# Fitting a nanobody to a C40 family peptidase

The target is a C40 family peptidase from Clostridium perfringens, or possibly one domain of it. Its binding site for this design combines a helix, neighbouring strands and the loops around them.

Target sequence: MGRPYVFGATGPDSFDCSGFTSYVYRNAVGREITRTTYTQINQGRPVSRDQLQPGDLVFTNGVGHVGIYVGGGNMIHAARPGVGVIVGPIYNFSSARRIL

The binder is a nanobody of 118 residues, with three variable loops, CDR1 to CDR3, on a supporting framework.

Starting sequence: QVQLVESGGGLVQAGGSLRLSCVVSGSIFSRSILGWYRQAPGKQRELVAAIFTNGNTIYVDSVKGRFTISKDNAKKTVYLQMNSLKPEDTADYFCNLFVLVGRFAFVWGQGTQVTVSS

In silico complex, binder last:
Amino acid sequence: MGRPYVFGATGPDSFDCSGFTSYVYRNAVGREITRTTYTQINQGRPVSRDQLQPGDLVFTNGVGHVGIYVGGGNMIHAARPGVGVIVGPIYNFSSARRIL
Amino acid sequence: QVQLVESGGGLVQAGGSLRLSCVVSGSIFSRSILGWYRQAPGKQRELVAAIFTNGNTIYVDSVKGRFTISKDNAKKTVYLQMNSLKPEDTADYFCNLFVLVGRFAFVWGQGTQVTVSS
Repeated sequence: MGRPYVFGATGPDSFDCSGFTSYVYRNAVGREITRTTYTQINQGRPVSRDQLQPGDLVFTNGVGHVGIYVGGGNMIHAARPGVGVIVGPIYNFSSARRIL
Repeated sequence: QVQLVESGGGLVQAGGSLRLSCVVSGSIFSRSILGWYRQAPGKQRELVAAIFTNGNTIYVDSVKGRFTISKDNAKKTVYLQMNSLKPEDTADYFCNLFVLVGRFAFVWGQGTQVTVSS
């Protein structure tokens, strides 16, 4: 039985994009961040694209998607149903937030 | 300063098993998210499994129940036990070290090829 990308999923069985960022922060640094892209986009302090540092939350397509910046113009993110967690270039940058 | 060295790849028949190892040099092992990724030709590098600093693990759906990530802090080594291998598991497998707190790190090993024949 497969496990699709599920809205509201926070792992470990499946993730949506904001569920992945929330899981990483909780399990790597013990920080709770909010659950949805709509609320994560308001956490921490704003960061311009040219000031991105690894660990920053990166929002693409407005509030449509979120990942974690890992340097070199790349982010780690739960990309979409059936694809899972990948590392790749930032597309359609909208905004960024620094939690740490 | 941090180096990751993978080993344990090779050719195996479908249904077989392999164990990958990744030795990490440097003192940041215990503060790190350790992961295994794979990349087939023409594809993006995808997460296979990760083990977090608190010991919690994640797996991509296609490997759940077949693959197990584990680590040995004393040996600074992360492992991927791969059972019930399928031809679609064929890829280069890369060890990754990821640290969010303190000095950031996002470091790759050189990779080890896994080929699963049918």

Numbering runs sequentially along each chain and follows no antibody scheme. All structures and binding effects here are computed predictions, and none is an experimental finding.

At the start, the binder's CDR2 lies along the target helix, where its Phe52, Thr53, Asn54 and Asn56 gather around target Asn27. CDR3 presents hydrophobic side chains to target Val29, Pro54, Val70 and Val87. Each trial makes substitutions in the baseline, the best binder design so far, and is judged against it.

## CDR2 at the helix, CDR3 at the strands

Trial 1. Are Asn54→Leu, Phe104→Ile and Phe106→Leu good or bad for predicted binding?

Result: Bad, by a wide margin. In the baseline, Asn54 hydrogen-bonds to target Asn27, and the two phenylalanines cover target Pro54, Val70 and Val87. The variant cannot be placed reliably, so its contacts are unknown. Leucine's side chain cannot supply that hydrogen bond, and the smaller CDR3 residues may cover less surface.

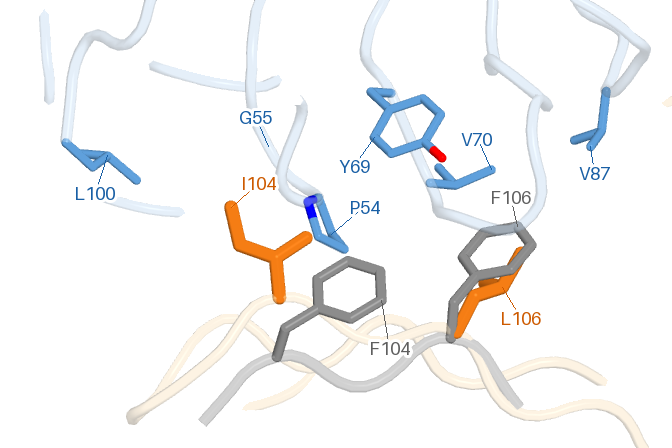
Phe104→Ile and Phe106→Leu overlaid on the baseline pose near target Pro54, Val70 and Val87, with old side chains gray, new ones orange and target residues blue. Each close-up shows one of several predicted models, with close polar atoms joined by dashes; a bond that most other predictions lack is treated as absent in the text.

Trial 2. Is the variant with Asn56→Asp and Phe106→Tyr predicted to bind more tightly than the baseline?

Result: No, far less tightly. No dependable bound structure emerges. Both substitutions look conservative, but aspartate replaces the amide that bonds to target Asn27 with a charged group unable to donate a hydrogen bond. Tyrosine brings a hydroxyl toward the nonpolar target Val70 and Val87. Either could be costly.

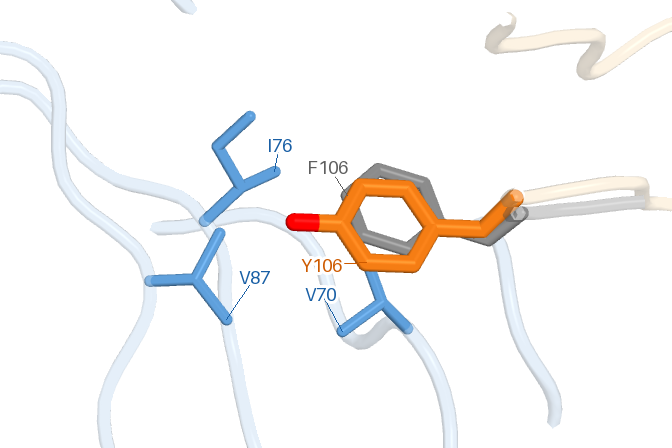
Phe106→Tyr beside target Val70, Ile76 and Val87.

Trial 3. Are Ile58→Thr and Leu100→Phe likely to raise or lower affinity?

Result: A large loss is predicted. Binder Ile58 rests against target Pro12, Phe15 and Tyr23, and binder Leu100 against target Val29. Threonine may be too small and polar for the first patch, or phenylalanine too bulky for the second. The variant's placement is too uncertain to decide.

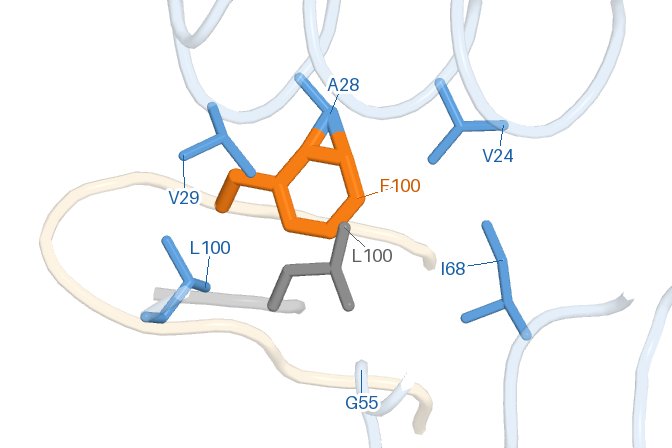
Binder Leu100→Phe among target Val24, Ala28, Val29 and Ile68.

Trial 4. Good or bad for modelled binding: Leu100→Phe with Phe106→Gln?

Result: Very bad. Again there is no trustworthy pose. Glutamine puts a polar amide where a ring covered target Val70 and Val87. Phenylalanine at binder position 100 now appears in two large losses, which casts suspicion on it without isolating it.

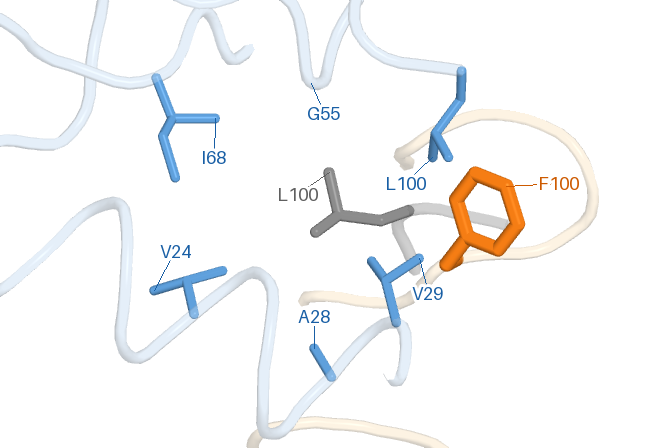
Binder Leu100→Phe with target Val29, Gly55 and Leu100 nearby.

Trial 5. Do Thr57→Tyr and Phe104→Ser give tighter predicted binding than the baseline?

Result: Yes, tighter. Thr57 only grazes target Pro12 and Tyr23, whereas Tyr57 hydrogen-bonds through its backbone to that tyrosine. Ser104 gives up the ring's contact with target Val70, but stays against target Pro54 and bonds to its backbone. Binder Phe98 also reaches target Ile68. A small hydroxyl plausibly suits an exposed loop backbone, though the gain belongs to the pair. Both substitutions enter the baseline.

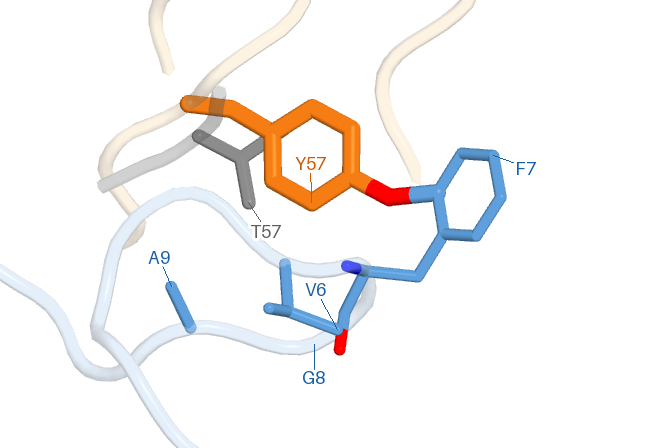
Thr57→Tyr with target Val6, Phe7, Gly8 and Ala9.

## The helix and its aromatic neighbours

Trial 6. Should we expect Ile58→Gly and Phe106→Leu to gain or lose affinity?

Result: Expect a loss. Leu106 still meets target Val70, but glycine has no side chain to lay against target Phe15 and Tyr23. The binder shifts, bringing its Leu47, Ala50 and Phe52 onto target Phe7. Meanwhile its Tyr37 leaves target Ile76, and its Arg45 and Ser104 lose hydrogen bonds to the target backbone. The new packing apparently fails to repay those losses.

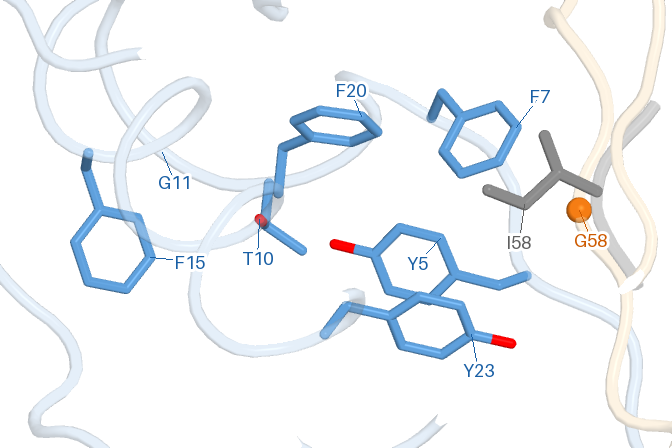
Ile58→Gly near target Tyr5, Phe7, Phe15 and Tyr23.

Trial 7. Are Ile58→Leu, Leu100→Met and Val101→Ser good or bad for computed binding?

Result: Good. As the pose adjusts, Leu58 keeps target Tyr23 and exchanges target Phe15 for Phe20. Met100 keeps target Tyr25 and exchanges target Val29 for Val24. Ser101 largely releases target Val29, and framework Gln44 gains contact with target Ile86. Leucine and flexible methionine may fit the helix better while staying hydrophobic, but their effects cannot be separated from serine's. All three are carried forward.

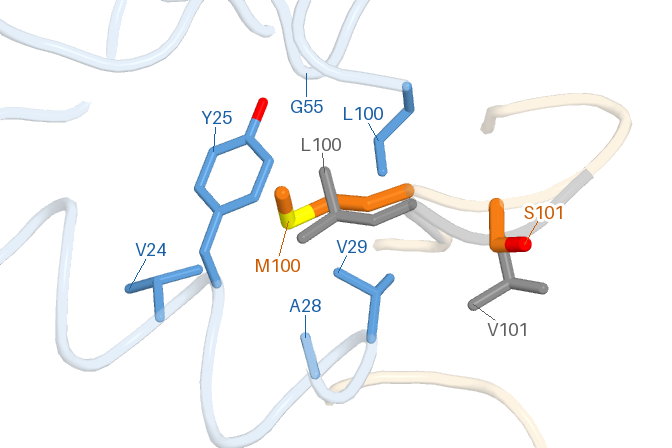
Binder Leu100→Met and Val101→Ser beside target Val24, Tyr25 and Val29.

## CDR1 and the strand face

Trial 8. With Arg31→Glu, Ile33→Thr and Phe106→Met, is the binder predicted to hold the target more tightly?

Result: No, much less tightly. Thr33 retains little of isoleucine's contact with target Ala28, and binder Ser104 stops packing against target Pro54. Yet Met106 adds target Ile76 to Val70, and binder Asp61 reaches target Thr10. Position 31 reverses charge but has no stable target contact in either form. The contacts do not explain so large a drop.

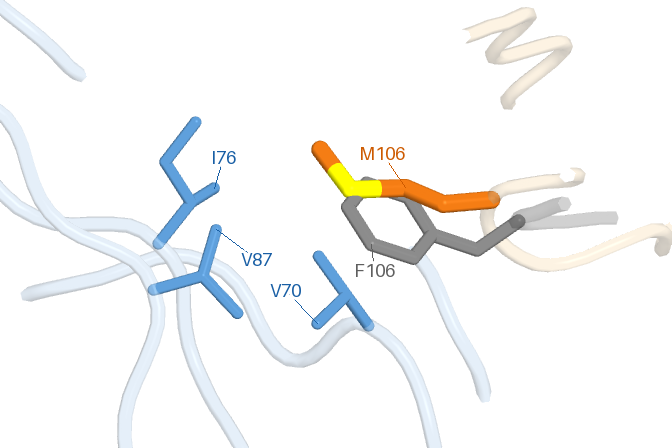
Phe106→Met facing target Val70, Ile76 and Val87.

Trial 9. Is affinity likely to rise or fall with Ile33→Thr and Val99→Asn?

Result: Likely neither; predicted affinity roughly holds. Thr33 again only brushes target Ala28, binder Gln44 leaves target Ile86, and position 99 has no lasting contact before or after. The baseline stays. Thr33 alone now seems an unlikely explanation for trial 8.

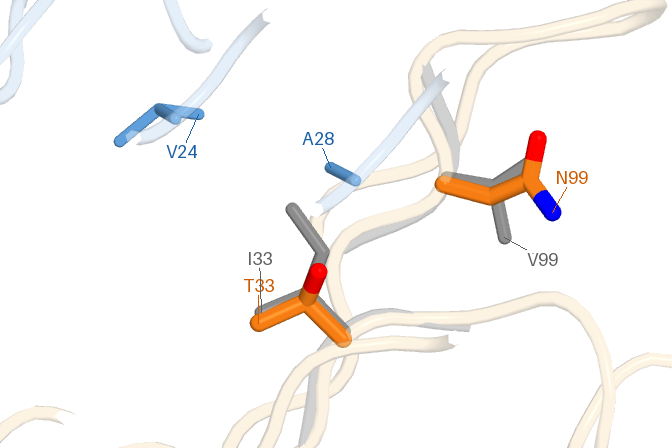
Ile33→Thr and Val99→Asn with target Val24 and Ala28.

Trial 10. Good or bad for predicted binding: Val99→Asn with Phe106→Met?

Result: Good. Where Phe106 meets only target Val70, Met106 spans target Val70, Ile76 and Val87, and its backbone hydrogen-bonds to that of Val70. Asn99 still has no steady partner. Binder Phe98 gains target Pro54 as Ser104 loses that packing, binder Met100 reaches target Val29, and binder Arg103 approaches the likewise positive target Arg98.

Both substitutions join the baseline. A flexible chain may follow these strands better than a rigid ring, although Met106 is never tested alone. Arg31→Glu becomes the main suspect in trial 8.

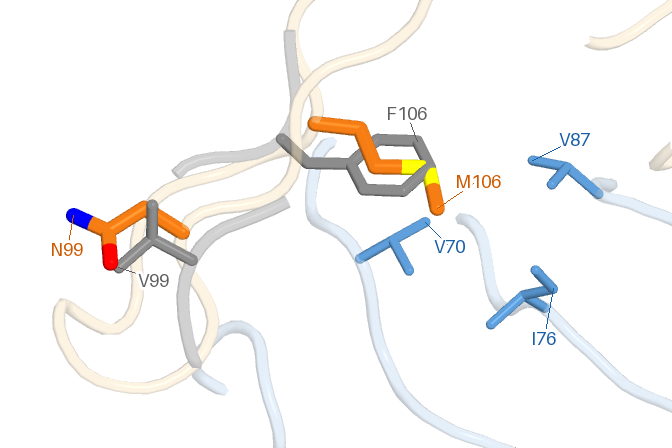
Phe106→Met and Val99→Asn with target Val70, Ile76 and Val87.

## The helix face around target Asn27

Trial 11. Is tighter binding predicted for Phe52→Thr, Thr53→Asn and Leu58→Gln?

Result: No, far weaker binding. The variant finds no convincing position. Baseline Phe52 covers target Tyr23, Val24, Asn27 and Ala28, Thr53 bonds to the helix backbone, and Leu58 now sits against target Phe15 and Phe20. Making two hydrophobic contacts polar probably removes much of CDR2's support.

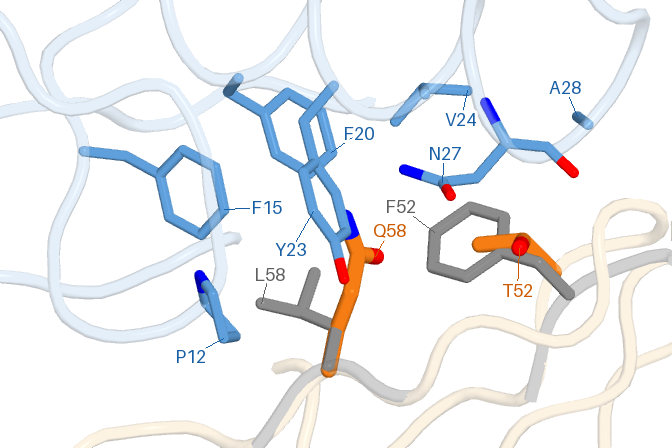
Leu58→Gln and Phe52→Thr overlaid on the baseline pose near target Phe15, Phe20, Tyr23 and Asn27.

Trial 12. Would Phe52→Asp, Asn54→Leu and Arg103→Tyr be expected to gain or lose affinity?

Result: They are expected to lose heavily. No reliable complex is available to inspect. Aspartate puts charge on a largely nonpolar helix face, and leucine removes an amide partner of target Asn27. Tyrosine would relieve any repulsion from target Arg98, but Arg103 also packs there and hydrogen-bonds to target Gln53 and the backbone of target Leu100.

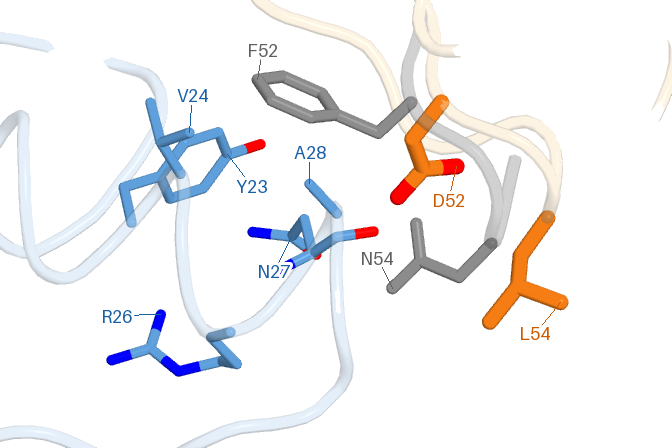
Phe52→Asp and Asn54→Leu superimposed on the baseline pose beside target Tyr23, Val24 and Asn27.

Trial 13. Are Phe52→Leu, Leu58→Pro and Phe98→Tyr good or bad for modelled binding?

Result: Very bad. With the pose unresolved, chemistry offers only possibilities. Leucine has less surface for the helix, proline may distort the binder's backbone, and tyrosine adds a hydroxyl where Phe98 meets the nonpolar target Pro54, Ile68 and Val70.

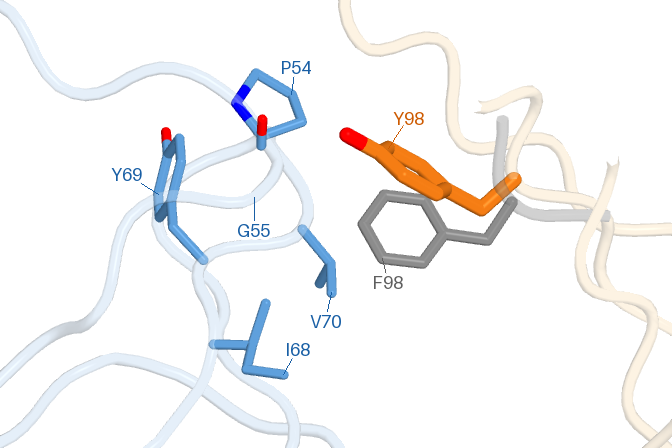
Phe98→Tyr laid onto the baseline pose near target Pro54, Ile68 and Val70.

Trial 14. Does the variant with Phe52→Leu and Met106→Trp bind more tightly in the prediction?

Result: No, far less tightly. Leu52 keeps target Tyr23 and Asn27 but loses Val24 and Ala28. Trp106 loses target Ile76 and the backbone bond to target Val70. In the shifted pose, binder Thr53 and Ser104 gain packing, but Arg103 loses its bond to target Leu100 and Trp108 leaves target Val87. Too little bulk at 52, too much at 106, or both may be responsible.

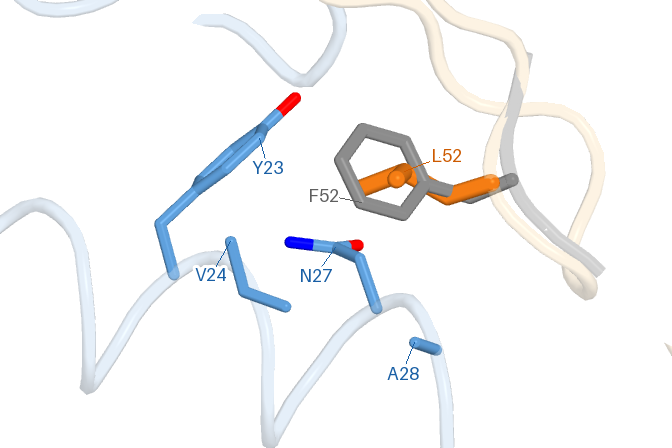
Phe52→Leu against target Tyr23, Val24, Asn27 and Ala28.

## The ends of the helix and adjoining loops

Trial 15. Are Ser101→Trp and Ala105→Gly likely to raise or lower affinity?

Result: Predicted affinity falls. Trp101 settles against target Val29, which serine hardly reaches, but binder Met100 loses that same contact. Position 105 only skims the target either way. Tryptophan may merely displace a useful neighbour, and glycine may loosen CDR3.

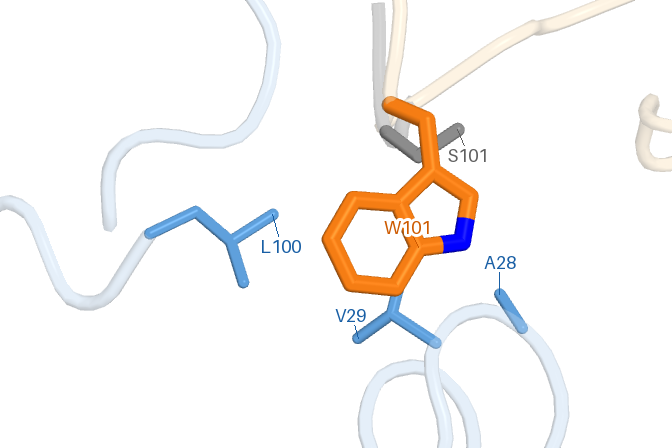
Ser101→Trp near target Ala28, Val29 and Leu100.

Trial 16. Good or bad for computed binding: Tyr57→Phe, Leu58→Gln and Arg103→Gly?

Result: Bad. Phe57 lacks the bond to target Tyr23, presumably an indirect effect, since that bond comes from the backbone. Gln58 meets target Phe7 in place of Phe15 and Phe20. Gly103 gives up arginine's hydrogen bonds and packing for a faint touch on target Pro54. Any of these could contribute.

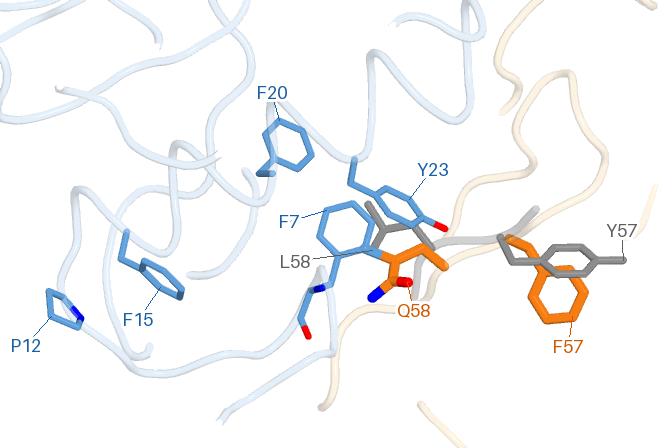
Leu58→Gln and Tyr57→Phe among target Phe7, Phe15, Phe20 and Tyr23.

Trial 17. Are Asn56→Phe and Ser101→Ala predicted to tighten binding?

Result: No, they weaken it greatly in the prediction. The variant has no credible bound arrangement. Asn56 both touches and hydrogen-bonds to target Asn27, while Ser101 scarcely meets target Val29. Swapping the amide for a bulky ring is therefore the likelier cause, though it is not isolated.

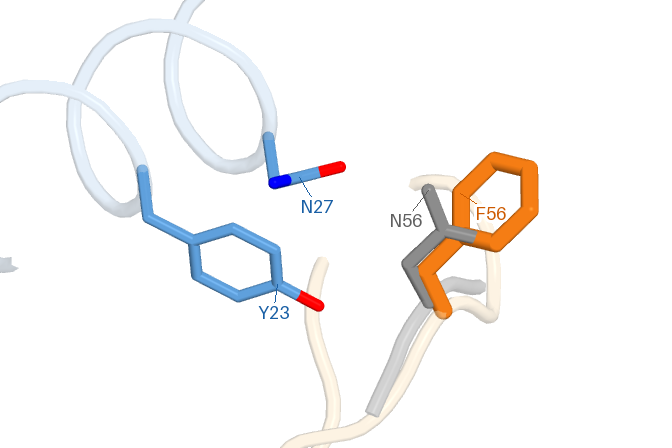
Asn56→Phe overlaid on the baseline pose beside target Tyr23 and Asn27.

## The whole interface

The best design comes from trial 10. It carries Thr57→Tyr, Ile58→Leu, Val99→Asn, Leu100→Met, Val101→Ser, Phe104→Ser and Phe106→Met. Its predicted binding is far better than the starting design's, and its interface is modelled with confidence.

Final sequence: QVQLVESGGGLVQAGGSLRLSCVVSGSIFSRSILGWYRQAPGKQRELVAAIFTNGNYLYVDSVKGRFTISKDNAKKTVYLQMNSLKPEDTADYFCNLFNMSGRSAMVWGQGTQVTVSS

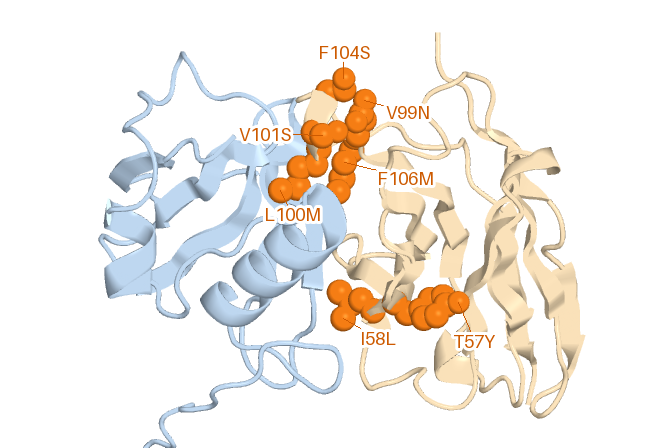
The final complex, with the target pale blue, the binder pale orange and side chains that differ from the start as orange spheres.

What does this target want from a binder? At the helix, the predictions favor a broad aromatic residue, Phe52, with the small hydrogen-bonding Thr53, Asn54 and Asn56 around target Asn27. Nearby they favor Tyr57, an aliphatic Leu58 against target Phe15 and Phe20, and a flexible Met100 against target Val24, Tyr25 and Val29.

Across the strands, they favor nonpolar Phe98 and Met106, supported by framework packing and by backbone bonds from binder Arg45 and Leu47 to target Val87 and Val85. At the edge, the binder accommodates serines at 101 and 104, and Arg103 makes hydrogen bonds despite a nearby positive charge.

Because every trial combines substitutions, these preferences are inferences. The predictions favor avoiding charge reversal at binder position 31, smaller residues at 52, hydrophobic replacements at 54 and 56, polar residues, glycine or proline at 58, aromatic bulk at 100 and 101, and polar or oversized side chains at 106.